Mutating a minibinder against an HCP-like protein

The surface covered by this 93-residue minibinder lies mainly along a helix near the N-terminus of its target, an HCP-like protein from Rhizophagus irregularis, and on the loop that follows. It mixes hydrophobic side chains with polar and charged ones. All structures and binding effects here are computed, so they are plausible estimates and not measurements.

Target sequence: MYTADLGHNKAQYNLALMYKDGEGVEKDYNKTFEFSKRSAEGKYYRGVLQLGICYYEGIGTSVNKQKGYELIQEAKILEKRRTK

Starting binder sequence: SSNESERDLKLFLRPLANAFRRRYKRWLAAGGSTNIRDVFRIPPDDDDDDDEYGPQEEALLRRLRNGPDEAALEELIRLRVQRTRRRYRREAQ

Backbone model:
């Protein structure tokens, strides 16, 4: 059973950024998408945002502006719930 | 599972250690002109950027400012990676 492991999802988000920028690894947009998706599946708001950006800009996936927009809006909702 | 979670954390921490090594090489090549603390910064947290250096880490930074020192470099990297690991384990609980 997958639990809401925020530390794990934050690590996945940061790894996605490292692949996007080539920091500590060779740049790899497919891995950017993969780890963004894993972080988003755990509902970490930065992971959901990054997955949305991946769809909107076609990073490691085909461009899908509508799905990108929906995920970016979901990330905003999740961020607001975090600060309550 | 704890094994799967620890493996995923390792997947992040190894690139982080490599990033520190690459940043340090770049810092040396640039003549040490920037703040060495920026070389070993860990990723910021959501709520605040609470990335402080403790006394042991500060001593290692002083050695590294005075010249290349492989032992000091690897020990500082170990401590920075350990600090990051502890942060993510606390947040997972």
């Amino acid at each position: 059973m997958y639990t809401a492991d925020l530390g794990h999802n934050k690590a996945q988000y940061n790894l996605a950024l490292m692949y996007k920028d080539g920091e500590g690894v060779e740049k790899d947009y497919n891995k950017t998408f993969e780890f963004s998706k894993r972080s988003a599946e755990g509902k970490y708001y930065r992971g959901v945002l990054q997955l949305g950006i991946c769809y909107y800009e076609g990073i490691g996936t085909s461009v899908n502006k509508q799905k990108g927009y929906e995920l970016i809006q979901e990330a905003k909702i999740l961020e607001k719930r975090r600060t309550k | 599972s704890s094994n799967e979670s620890e493996r995923d954390l390792k997947l992040f921490l190894r690139p982080l250690a490599n990033a520190f090594r690459r940043r340090y090489k770049r810092w040396l090549a640039a003549g040490g002109s920037t703040n060495i603390r920026d070389v070993f910064r860990i990723p910021p947290d959501d709520d605040d950027d609470d990335d402080e250096y403790g006394p042991q880490e500060e001593a290692l930074l002083r050695r590294l400012r005075n010249g290349p020192d492989e032992a000091a470099l690897e020990e500082l990297i170990r401590l920075r990676v350990q600090r990051t690991r502890r942060r993510y384990r606390r947040e997972a609980q």

Each step mutates the reference, the best design so far, which at first is the starting binder.

Step 1 makes N18Q in binder helix 1, and predicted affinity is essentially unchanged. Both amides rest against target G24, so the extra methylene seems to add little. The reference stays.

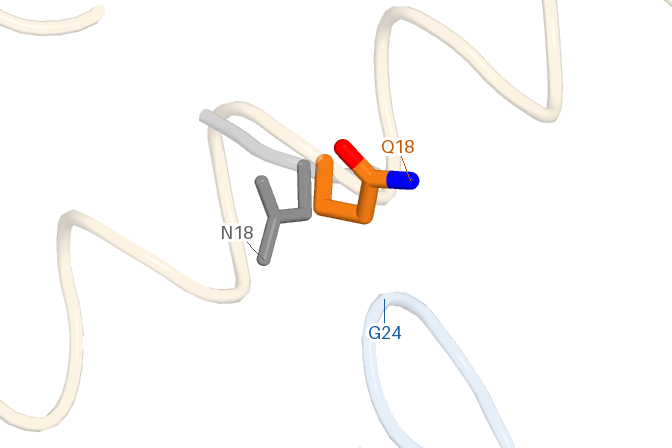
N18Q beside target G24, with the old side chain in gray, the new one in orange and the target in blue. Dashes in these pictures mark polar contacts in a single prediction; some don't hold up in repeat predictions, and the text doesn't count them.

Step 2 tries E91L in helix 4, and computed binding holds about level. A salt bridge to target K10 gives way to packing against target G7 and K10, perhaps an even trade. The binder keeps E91.

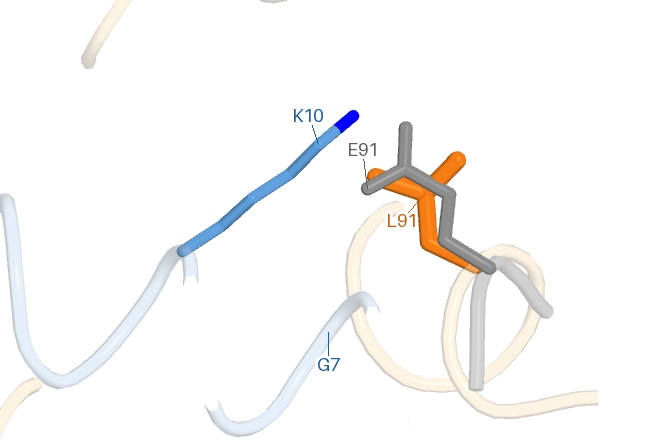
E91L with target G7 and K10.

Step 3 combines P43N and Q82E, and predicted affinity increases greatly. In a binder loop, proline lies against target N14, whereas asparagine only grazes target Y13, N14 and L17. Binder position 82 has no lasting target contact before or after. Binder D49 gains a salt bridge to target K10, and binder L16 meets target M18. Removing proline may let the loop settle differently, but neither mutation can be credited alone. Both enter the reference.

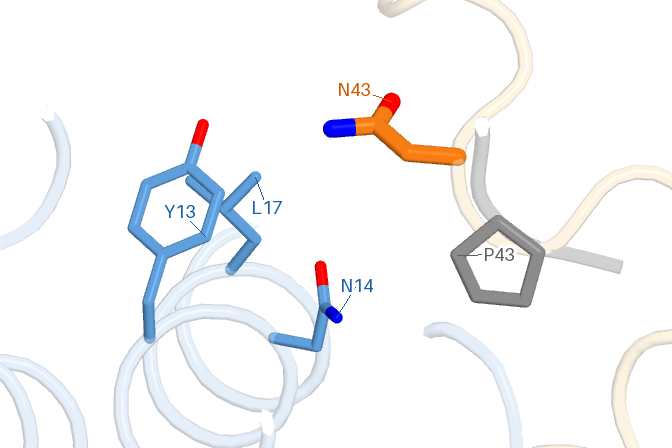
P43N with target Y13, N14 and L17.

Step 4 introduces P15L in helix 1, and computed binding goes up sharply. Proline touches target M18, G24 and V25; leucine keeps M18 and V25 and reaches Y19. It probably fills this hydrophobic patch better, while restoring a backbone NH that suits a helix. Binder E4 also gains a salt bridge to target R38, and binder E6 replaces D8 in hydrogen bonding to target H8. This design becomes the reference.

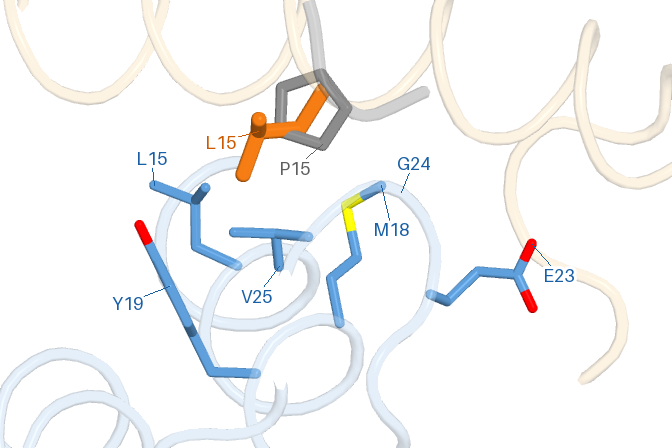
Binder P15L with target L15, M18, Y19, E23, G24 and V25.

Step 5 pairs E6H with F12V in helix 1, and predicted affinity decreases. Binder F12 spans target A11, N14, L15 and M18, while the smaller valine reaches only L15. Histidine gives up the hydrogen bond to target H8. Either loss could matter, and neither mutation is kept.

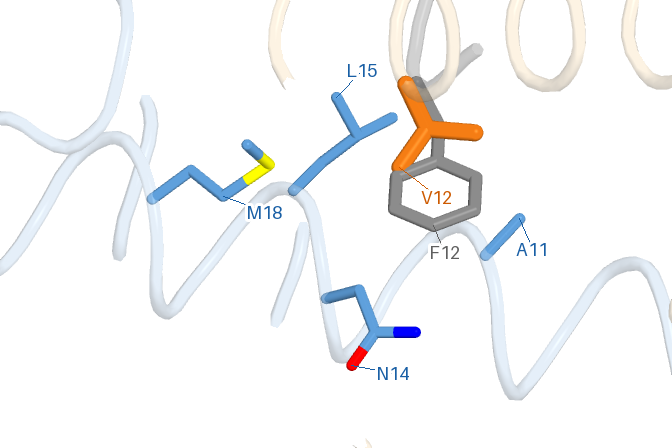
F12V with target A11, N14, L15 and M18.

With D8I and R23N in step 6, computed binding goes down. In helix 1, D8 hydrogen bonds to target Q12 and pairs with target R38. Isoleucine can do neither, though it touches target H8, A11 and F35. Further along, the short, neutral asparagine loses R23's salt bridge to target E23. Lost charge pairing is a plausible cause, and the reference stands.

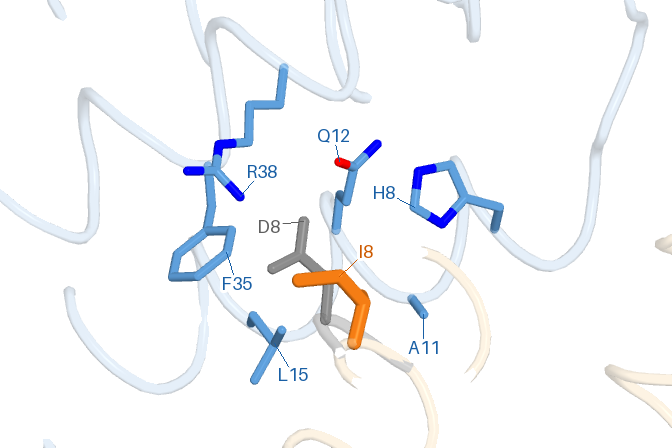
D8I with target H8, A11, Q12, L15, F35 and R38.

Step 7 makes L9Q and N18R in helix 1, and predicted affinity decreases steeply. Leucine sits against target H8 and A11, which the polar glutamine hardly brushes. Arginine stays beside target G24 but lacks the hydrogen bond that N18 makes to its backbone in the reference. Both changes may loosen the helix's fit, and both are dropped.

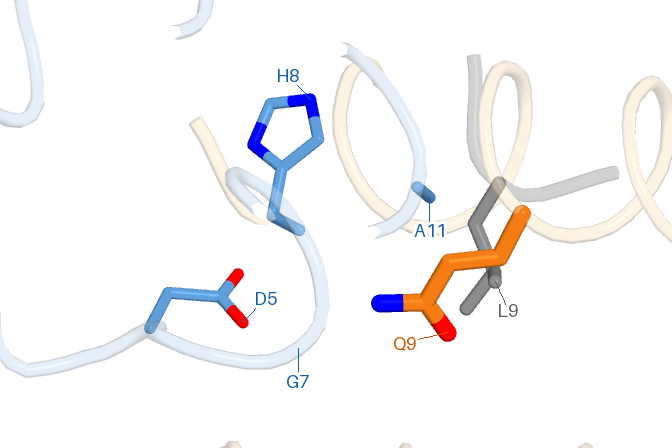
L9Q with target D5, G7, H8 and A11.

Step 8 brings A19Y and R23I to helix 1, and computed binding goes far down. Tyrosine lies against target M18 and E23, which alanine scarcely reaches, but isoleucine loses the salt bridge to E23 and finds no stable partner. The added bulk may fit poorly or fail to repay the lost charge. The reference is unchanged.

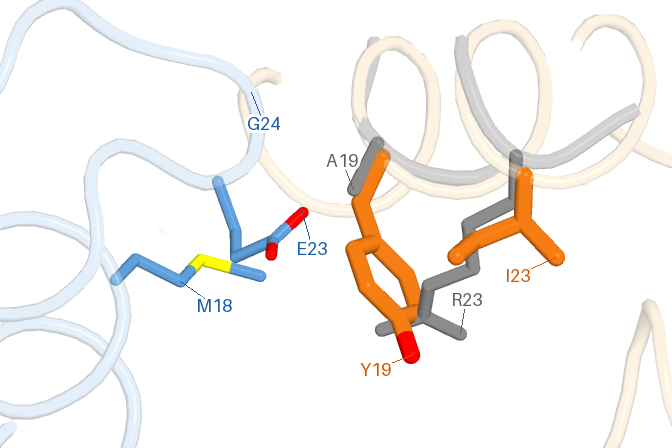
A19Y and R23I with target M18, E23 and G24.

Step 9 tests A19Q with Y88L, and predicted affinity decreases. Glutamine gains contact with target E23. In helix 4, Y88 covers target G7, K10 and A11 and hydrogen bonds to N14; leucine, without the ring or hydroxyl, keeps only G7 and K10. Binder N18 also lets go of target G24. The losses seem to outweigh the gains, and the pair is discarded.

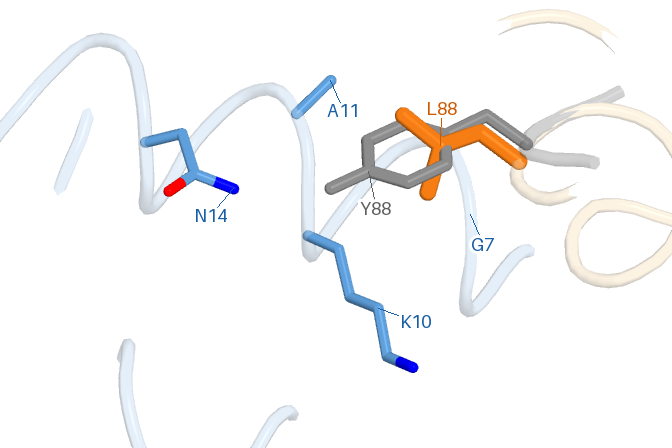
Y88L with target G7, K10, A11 and N14.

For S5I and F12M in step 10, computed binding goes down. Near the start of helix 1, isoleucine touches target H8 as serine does. Methionine preserves F12's contacts with target A11, N14 and L15 but misses M18, so a flexible chain may be an imperfect substitute for the broad ring. Neither is carried forward.

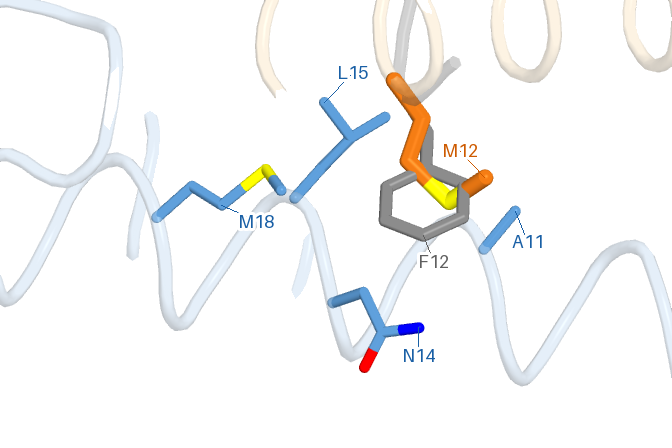
F12M with target A11, N14, L15 and M18.

Step 11 joins L9R with F12Y and gives a large decrease in predicted affinity. Arginine forms a salt bridge to target D5 but abandons leucine's packing against target H8 and A11. Tyrosine keeps target N14, L15 and M18, yet it too loses A11. Added polarity seems ill suited around this small hydrophobic residue, and the reference remains.

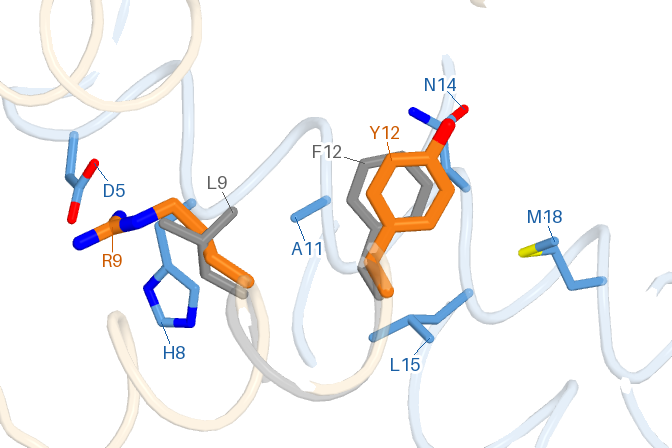
F12Y and L9R with target D5, H8, A11, N14, L15 and M18.

Step 12 makes S5Y alone, and computed binding goes down. Tyrosine adds target G7 to serine's contact with H8, but binder E6 loses its hydrogen bond to H8, and binder E4 and D8 lose packing against target R38 and Q12, respectively. The large ring may displace its neighbours. Serine stays.

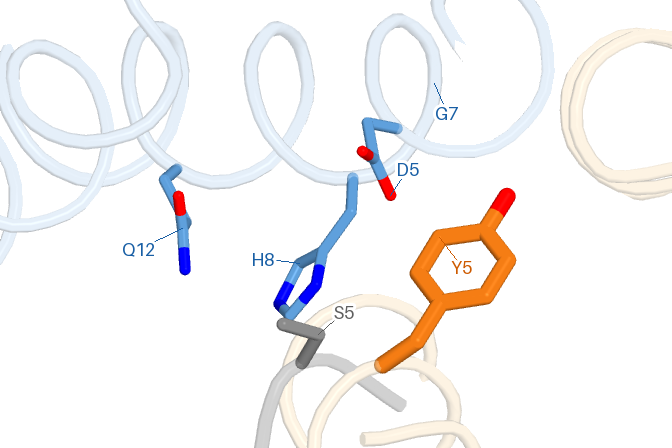
S5Y with target D5, G7, H8 and Q12.

In step 13, with F12I and R23W, predicted affinity decreases strongly. Isoleucine retains target A11, N14 and L15 but falls short of M18. Tryptophan touches target E23 and hydrogen bonds to it, yet cannot supply arginine's positive charge. Either shortfall may contribute, and both mutations are set aside.

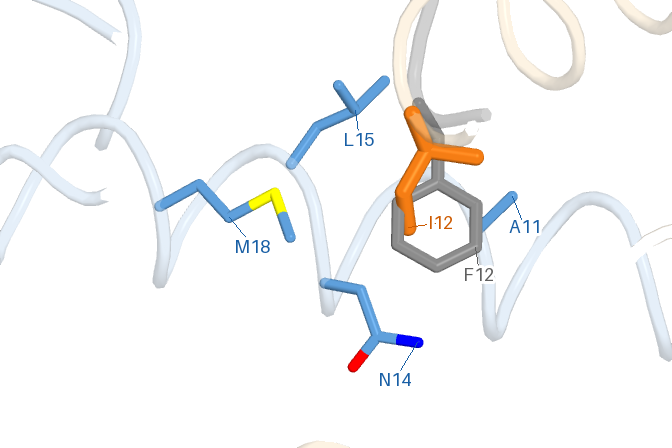
F12I with target A11, N14, L15 and M18.

Step 14 couples D48F with A92T, and computed binding goes down. In the binder loop, phenylalanine exchanges a salt bridge with target R82 for packing against target K10. In helix 4, threonine keeps alanine's contact with target H8 and adds a hydrogen bond to its backbone. Binder N43 loses a hydrogen bond to target N14. These mixed changes give no clear explanation, and the reference holds.

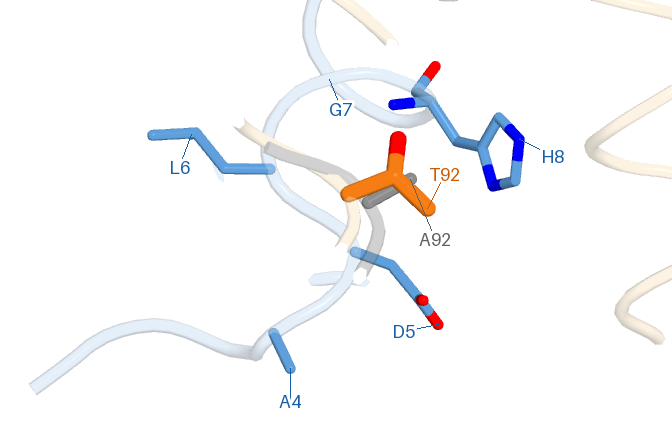
A92T with target A4, D5, L6, G7 and H8.

Step 15 tries A19L and R23M, and predicted affinity decreases by a wide margin. Leucine reaches target M18 and E23, while methionine forfeits the salt bridge to E23 and makes no consistent contact. Binder N18 also leaves target G24. As in step 8, hydrophobic side chains seem a poor match for this acidic target loop, and they are not kept.

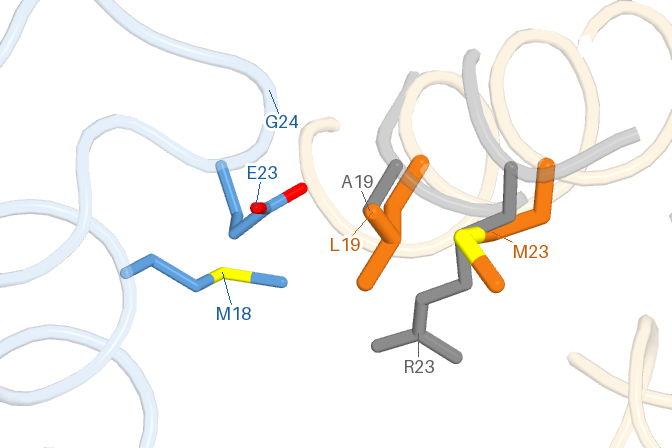
A19L and R23M with target M18, E23 and G24.

Step 16 makes D45K and D48N in the binder loop, and computed binding goes up. D45's backbone hydrogen bond with target R46 and D48's salt bridge with target R82 disappear; lysine only skims target D21, and asparagine target R46. The contacts do not explain the gain, though less repulsion within the aspartate-rich loop might. Both mutations join the reference.

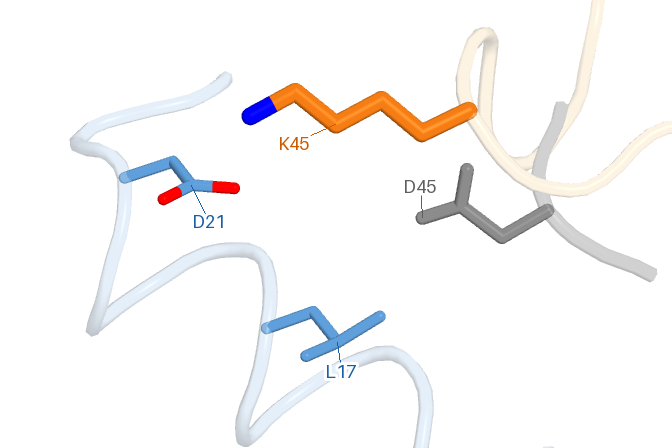
D45K with target L17 and D21.

The best design overall comes from step 16 and carries P15L, P43N, D45K, D48N and Q82E. Its interface is modelled with confidence, and its predicted affinity is far above that of the start.

Final binder sequence: SSNESERDLKLFLRLLANAFRRRYKRWLAAGGSTNIRDVFRINPKDDNDDDEYGPQEEALLRRLRNGPDEAALEELIRLRVERTRRRYRREAQ

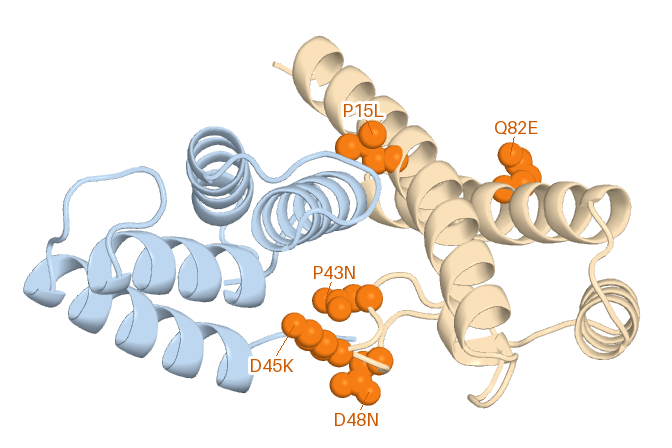
The final complex, with the target in pale blue, the binder in pale orange and side chains that differ from the start as orange spheres.

Against this target, the predictions favor a hydrophobic face on binder helix 1: leucine at 9 for target H8 and A11, phenylalanine at 12 to span target A11 to M18, and leucine at 15 for target M18, Y19 and V25. Around it they favor complementary polar groups, with binder E4 and D8 facing target R38, binder N18 bonding to the backbone of target G24, and binder R23 and R26 facing target E23. Binder Y88 adds a ring and a hydrogen bond to target N14. In the loop, the favored design keeps D46 and D49 opposite target R46 and K10, while shedding the proline at 43 and the acids at 45 and 48.

The models disfavor a bulky ring at binder position 5, and designs that put polar residues at 9, replace F12 or remove the charge at 8 or 23. Of these preferences, only those at 5 and 15 rest on single mutations; the rest are inferred from paired mutations or from contacts alone.